# Editing a minibinder against HypC

The target was HypC, a [NiFe] hydrogenase maturation protein: MCLATVAKVLEVNREKGTAWVDFGGVKREARIDLMPDVKPGEYVLIHTGFIIEKVDEQTAKEILSAWEEVFKAEENALGGYYYPGD

The starting design was a 94-residue minibinder: SERRERLEKLIDEKIDTLKEIVENPSEDNRELIREAQRILDEILSIVIEDPSLFEIFRKRYREFQREYRPKIKAVIAKNKNPILMTLLKIPPNQ

Here is the predicted structure of the unmutated complex.
């Protein structure tokens, strides 16, 4: 997956080196190798399954709002953040 | 080390390519997004090999964003695509 996006951290498992994140209601697992100090409740930028940056809440809301507009503009196309729901 | 210095130069070259993209953005928004994504993928590949290089990438990327803020804003204003906003992210005022 080459997409970069923003998510909210839900849980962190430092033993596995992963965190559960929330992409607008869809839960996914991401690697924390590059940001091992992430905490639940923080917004983060994710690229290729890795958390690569912390993002302030205002910036996160702007990016998520832009994703919402893509979803509205596409019929069933994006089905969450992965692929169209065909 | 010699390997580290080579990887730092590769990061700088990729940052320079980002500068070129925002200075001469493709008229095709899909191509602009693919170019930016490709560069970030390449940088991430280098940084995964040596995580200490990620801090160097962050520093260079923030410098690029500060220096090119008006051009980045112009590109984003013309194309409010969430992928492009994510990749070129406007830094907070700090």
């Amino acid at each position: 997956m080459c997409l970069a996006t923003v998510a909210k951290v839900l849980e962190v498992n430092r033993e596995k080196g992963t965190a559960w994140v929330d992409f607008g209601g869809v839960k996914r697992e991401a690697r924390i190798d590059l940001m091992p100090d992430v905490k639940p409740g923080e917004y983060v930028l994710i690229h290729t399954g890795f958390i690569i940056e912390k993002v302030d809440e205002q910036t996160a809301k702007e990016i998520l709002s832009a994703w919402e507009e893509v979803f509205k503009a596409e019929e069933n196309a994006l089905g969450g953040y992965y692929y169209p729901g065909d | 080390s010699e390997r580290r210095e080579r990887l730092e130069k590769l990061i700088d070259e990729k940052i320079d390519t980002l500068k070129e993209i925002v200075e001469n953005p493709s008229e095709d928004n899909r191509e602009l997004i693919r170019e930016a994504q490709r560069i970030l993928d390449e940088i991430l590949s280098i940084v995964i090999e040596d995580p200490s290089l990620f801090e160097i990438f962050r520093k260079r990327y923030r410098e690029f964003q500060r220096e090119y803020r008006p051009k980045i804003k112009a590109v984003i204003a013309k194309n409010k695509n969430p992928i492009l906003m994510t990749l070129l992210k406007i830094p907070p005022n700090q």

The site spans the target's strands (including L45, H47, F50, I52 and E53), nearby loops (L3, D33, L34 and D56) and a helical stretch from T59 to V70. All structures and outcomes here were computed, not measured.

Each step edited the parent, meaning the best design so far. Edited positions always belong to the binder. The first parent had no reliable pose on the target.

## Step 1

With R to V at position 58 and T to Y at position 86, the modelled variant seemed a weaker binder. Neither it nor the parent settled into a dependable pose, so contacts could not explain the drop.

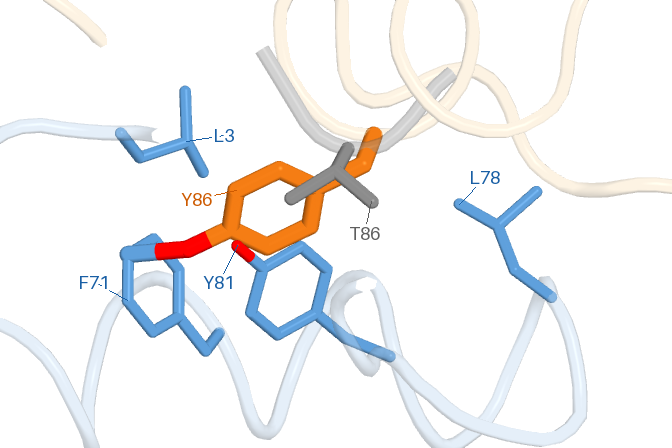
T to Y at position 86 near target L3, F71, L78 and Y81, with the parent overlaid on the variant's pose (old side chain gray, new orange, target blue). Throughout, dashed lines are the polar contacts of just the one model drawn; some don't hold up in repeat predictions, and the text doesn't count them.

## Step 2

Introducing F to D at position 54 and R to L at position 62 loosened the predicted grip. Both edits changed the charge of helix 3, but the pose remained uncertain. The parent stayed.

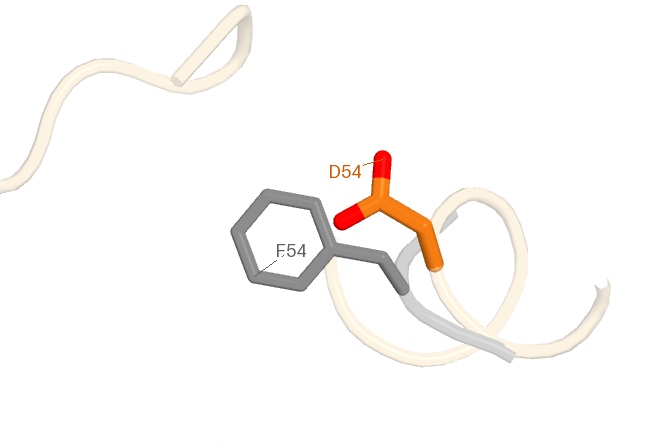
F to D at position 54, with the parent overlaid on the variant's pose and no target residue close enough to draw.

## Step 3

After F to M at position 54 and K to W at position 80, computed engagement was comparable to the parent's. Contacts did appear: M54 lay against target L34 and I52, and W80, in a loop, against target A66. These greasy pairings brought no clear gain, and neither edit was kept.

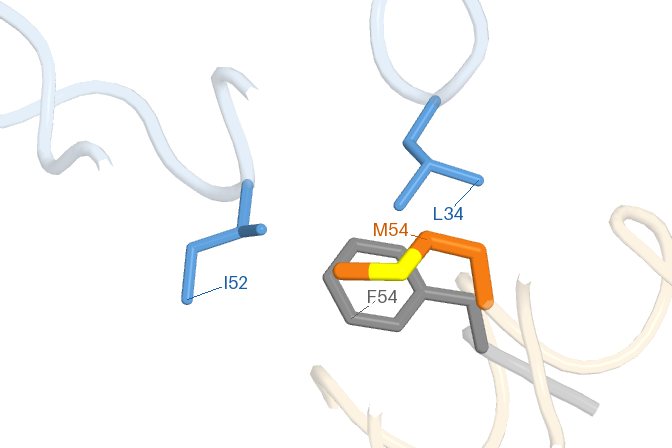
F to M at position 54, beside target L34 and I52.

## Step 4

Adding Q to L at position 37 and I to V at position 83 was expected to weaken binding. Helix 2 lost a polar side chain and helix 4 a little bulk, but without a trustworthy pose the cause was unclear.

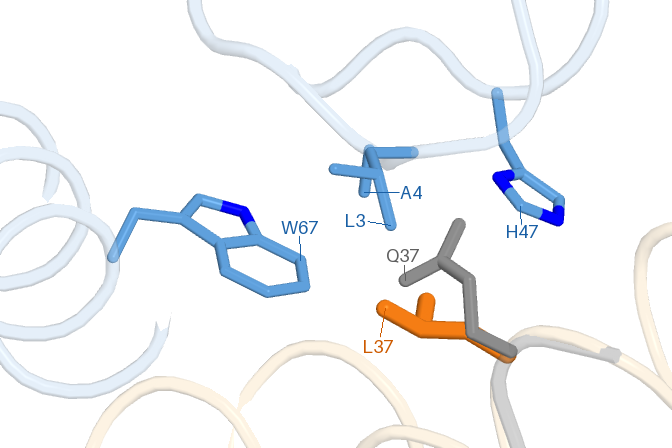
Q to L at position 37 near target L3, A4, H47 and W67, with the parent overlaid on the variant's pose.

## Step 5

For I to L at position 48 and F to L at position 54, the predicted verdict was essentially no change. Both positions remained hydrophobic and the placement remained unresolved. The starting design was still the parent.

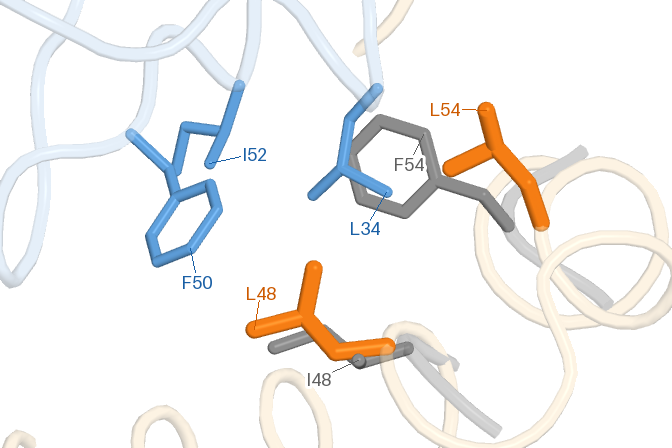
I to L at position 48 and F to L at position 54, near target L34, F50 and I52.

## Step 6

Modelled with R to F at position 58 and M to L at position 85, the binder looked weaker. As in step 1, removing R58 accompanied a decline, though again alongside another edit and with no firm contacts to interpret.

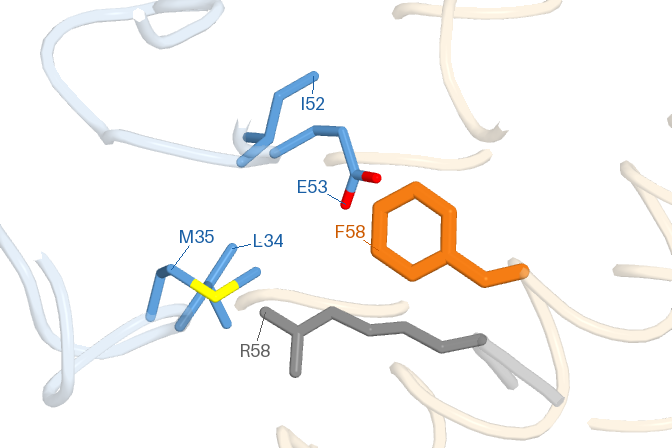
R to F at position 58, near target L34, M35, I52 and E53.

## Step 7

Grafting on D to T at position 41 and L to Q at position 44 reduced the predicted hold. Helix 2 gave up a negative charge and a hydrophobic side chain, but no credible pose showed which mattered.

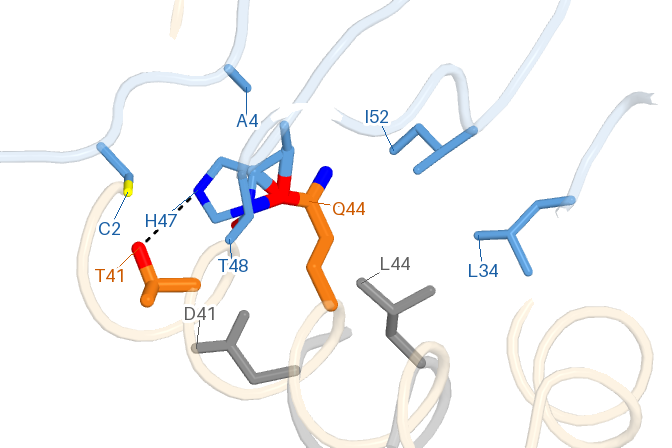
D to T at position 41 and L to Q at position 44, near target L34, H47, T48 and I52.

## Step 8

With Q to M at position 37 and K to Y at position 89, predicted engagement improved, and a defined pose emerged. M37, in helix 2, rested on target L3. Y89, in a loop, packed against target L45, E53, V55 and T59 and hydrogen-bonded to D56, including its backbone.

Tyrosine offers a broad ring tipped with a hydroxyl, which plausibly suited this greasy patch with its polar edge. Neither edit was tested alone, and both went into the new parent.

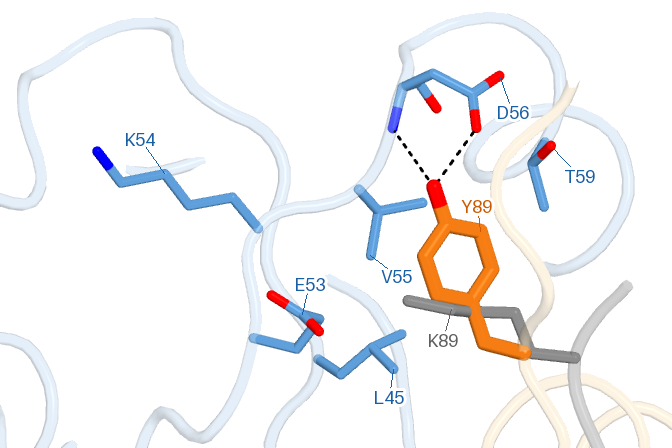
K to Y at position 89, among target L45, E53, V55, D56 and T59.

## Step 9

Adding R to K at position 62 and T to Y at position 86 was expected to make binding far weaker. In the parent, R62 formed a salt bridge with target E53, and T86 nestled against target A4, T5 and L45. The variant lost its defined pose. Lysine preserved the charge, so crowding by the much larger tyrosine was a reasonable but unproven suspect.

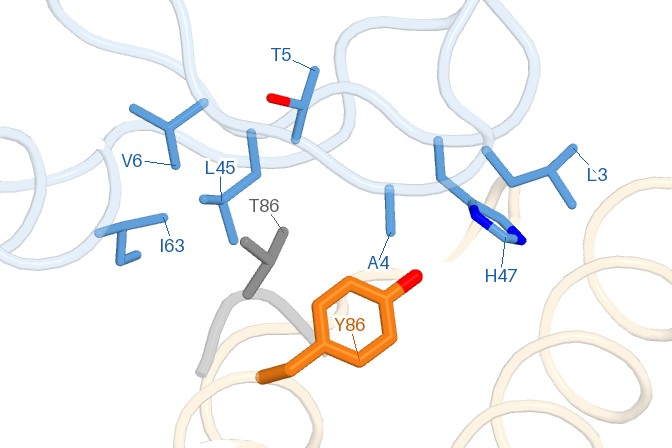
T to Y at position 86 near target A4, T5 and L45, with the variant overlaid on the parent's pose.

## Step 10

For L to M at position 40 and K to M at position 80, the computed verdict was a large improvement. L40 had only grazed target H47, whereas M40 packed against it, perhaps because methionine's flexible chain could reach the ring. M80 brushed target A66, where lysine had made no lasting contact.

Elsewhere, binder M37 gained target H47, binder I48 gained target D33, and binder R58 hydrogen-bonded to the backbone of target L34. Binder F54 and L87 let go of target M35 and A4, respectively. The benefit may have come from this wider resettling. Both edits were carried forward.

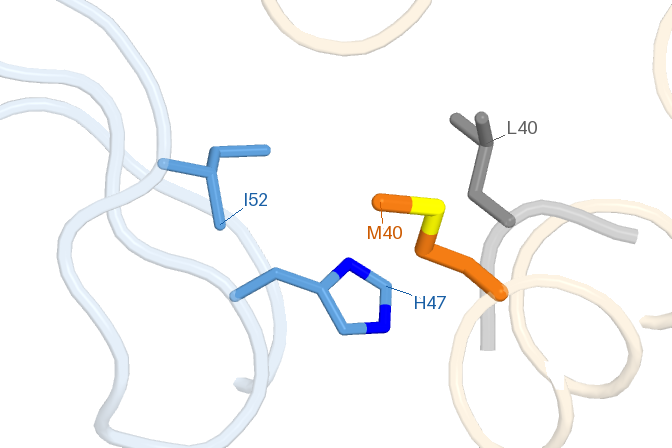
L to M at position 40, beside target H47 and I52.

## Step 11

The variant with I to T at position 48 and M to L at position 80 seemed no different as a binder in the model. T48 kept isoleucine's contact with target F50 but lost D33, while L80 skimmed target A66 as methionine had. The parent was retained.

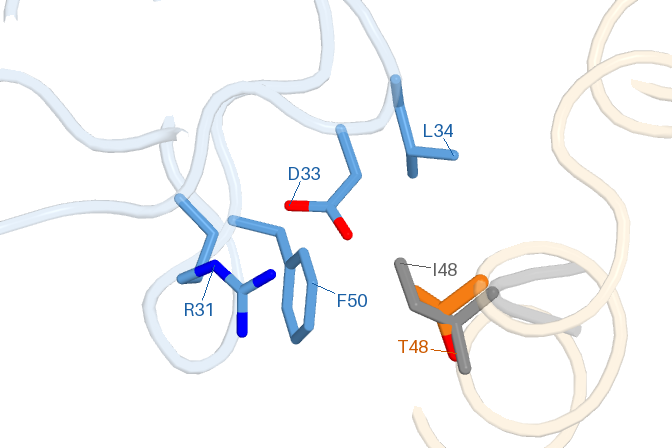
I to T at position 48, near target R31, D33, L34 and F50.

## Step 12

Introducing M to K at position 85 and Y to M at position 89 loosened the modelled grip. M85 had lain on target E62 and I63; K85 met A66 instead. M89 touched target E53 and T59 but lost tyrosine's packing on L45 and V55 and its hydrogen bonds to D56. Binder P92 also left that aspartate. Losing the ring and hydroxyl probably hurt, though the lysine may have too. Both edits were discarded.

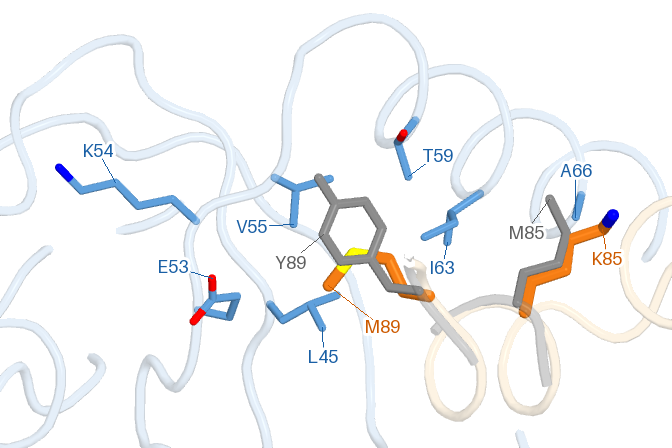
M to K at position 85 and Y to M at position 89, near target L45, E53, V55, T59, I63 and A66.

## Step 13

After L to Q at position 44 and F to S at position 54, predicted engagement fell sharply. L44 had packed on target H47, and F54 on target L34 and I52. With both made polar, no reliable pose survived, suggesting that this surface needed hydrophobic cover.

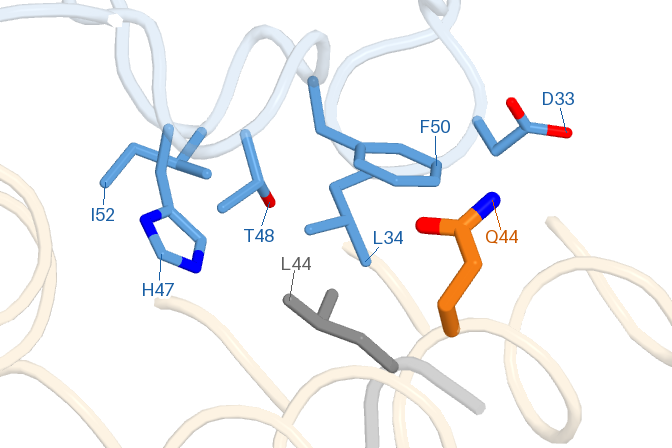
L to Q at position 44, near target L34, H47, F50 and I52.

## Step 14

Adding R to E at position 34 and F to L at position 54 was expected to weaken binding. Binder position 34 had no persistent target contact either way. L54 still met target L34 but no longer reached I52. That smaller footprint may explain the decline, although the charge reversal could have contributed. The parent stood.

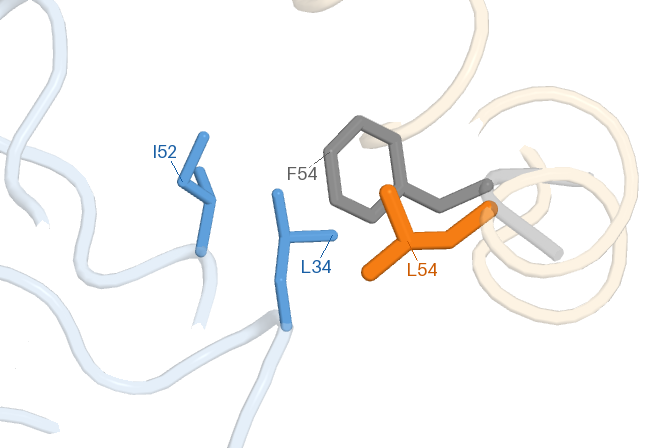
F to L at position 54, beside target L34 and I52.

## Step 15

For L to I at position 44 and I to L at position 76, the predicted verdict was improvement. I44 kept leucine's contact with target H47 and added L34 and F50. Isoleucine branches closer to the backbone, a shape that may have fitted this patch better. Position 76 made no steady target contact before or after, though an indirect effect remained possible. This variant became the parent.

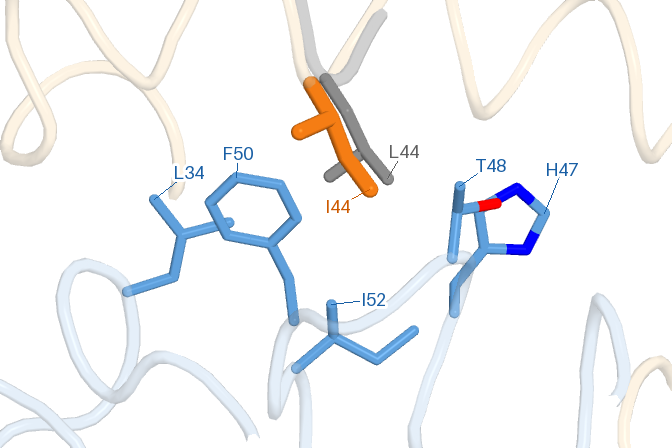
L to I at position 44, among target L34, H47, T48, F50 and I52.

## Step 16

Modelled with I to V at position 48 and M to R at position 80, the binder seemed about as strong as its parent. The shorter V48 held target F50 but lost D33 and L34. R80 turned a glancing touch on target A66 into packing and formed a salt bridge with E69. The effects may have cancelled or both been small; neither edit was kept.

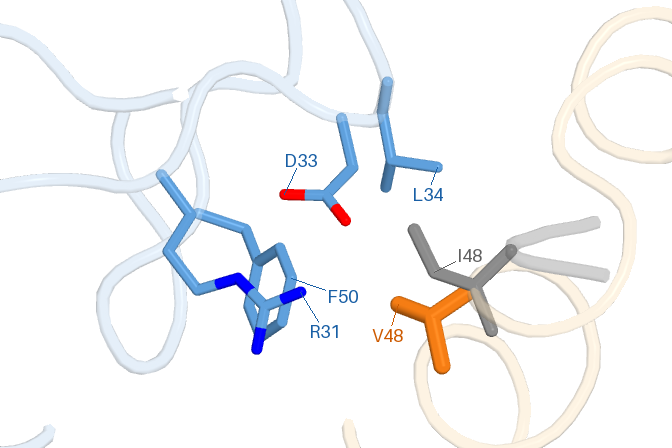
I to V at position 48, near target R31, D33, L34 and F50.

## Step 17

Grafting on I to V at position 48 and F to Y at position 57 left the predicted grip about the same. V48 again retained only target F50, position 57 stayed off the interface, and binder Y89 picked up target E53. Valine thus seemed tolerated even without R80. The parent was unchanged.

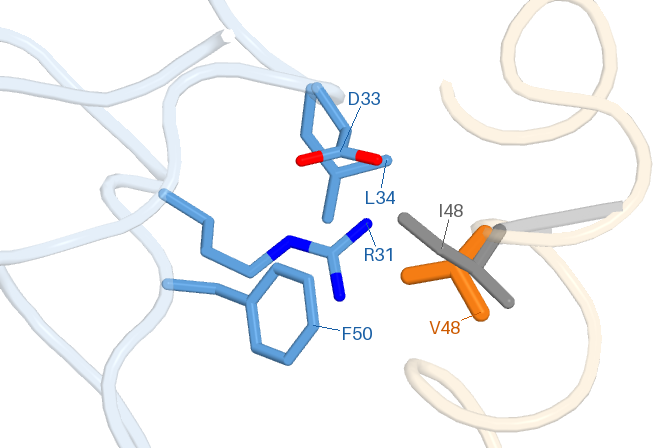
I to V at position 48, with target R31, D33, L34 and F50 nearby.

## Step 18

With K to R at position 73 and M to R at position 80, computed engagement was comparable to the parent's. Position 73 made no lasting target contact. R80 again packed on target A66 and paired with E69, to no evident benefit, perhaps because water competes for exposed charges. These edits were not adopted.

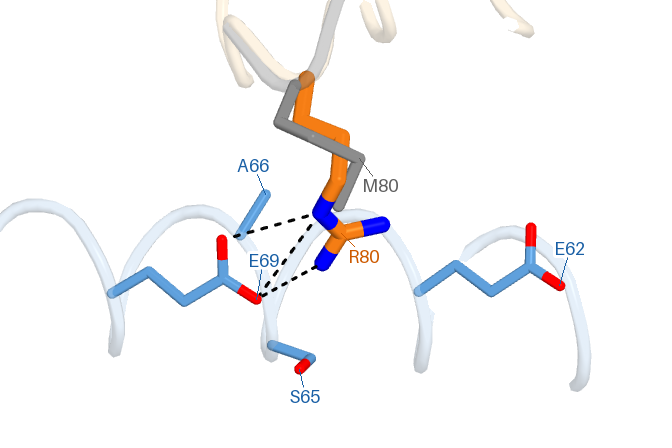
M to R at position 80, near target E62, S65, A66 and E69.

## Step 19

Adding P to I at position 51 and Q to L at position 65 was expected to make binding far weaker. P51 had lightly touched target D33 and L34, and I51 packed on L34; position 65 stayed out of contact.

Elsewhere, binder M37 lost its backbone hydrogen bond to target H47, binder M40 lost target I52, and binder I44 lost target L34. New contacts from binder D41, F54 and R62, to target H47, M35 and E53 respectively, did not compensate. Replacing the rigid proline at the start of helix 3 may have shifted helix 2.

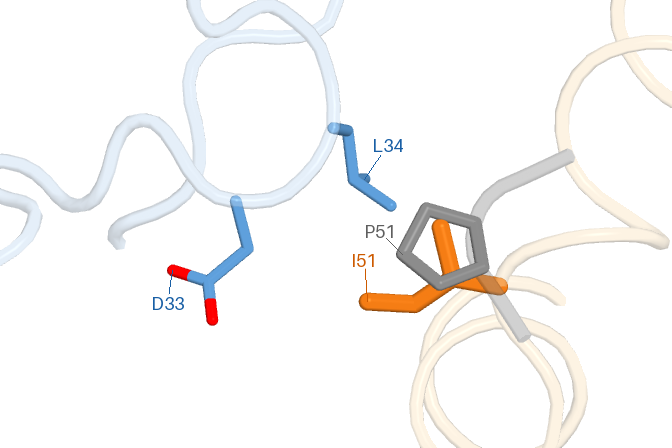
P to I at position 51, beside target D33 and L34.

## What HypC wants from a binder

The best design came from step 15 and was predicted to bind far better than the start, with a confidently modelled interface. It carried M37, M40, I44, L76, M80 and Y89.

Its sequence was: SERRERLEKLIDEKIDTLKEIVENPSEDNRELIREAMRIMDEIISIVIEDPSLFEIFRKRYREFQREYRPKIKAVLAKNMNPILMTLLYIPPNQ

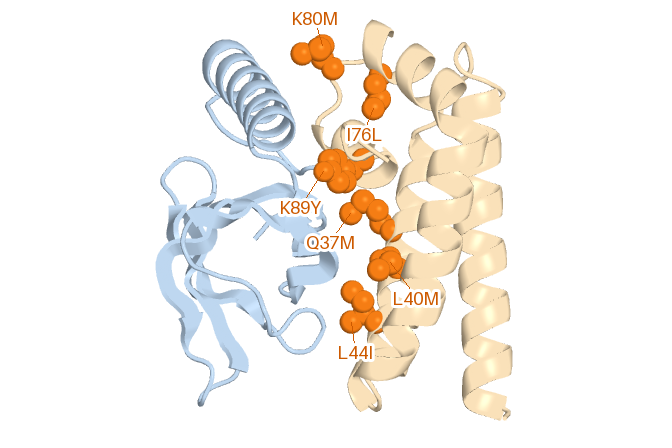
The final complex, with the target pale blue, the binder pale orange and side chains that differ from the start as orange spheres.

The predictions favored hydrophobic cover over target L3, L34, H47, F50 and I52, supplied by flexible methionines at binder positions 37 and 40, branched isoleucine at 44 and phenylalanine at 54. Polar contacts bordered it: binder D41 hydrogen-bonded to target H47 and T48, while binder R58 bonded to the target backbone and paired with E53.

Further along, they favored a small residue at binder position 86, methionine at 85 against target E62 and I63, and tyrosine at 89 to combine packing with hydrogen bonds to target D56. Binder P82 and I83 added nonpolar contact with target W67. Position 48 tolerated valine or threonine, and 80 leucine or arginine.

Edits always came in pairs, so individual blame remains uncertain. Still, the predictions argued against polar residues at 44 and 54, bulk at 86, and giving up P51, R58 or Y89.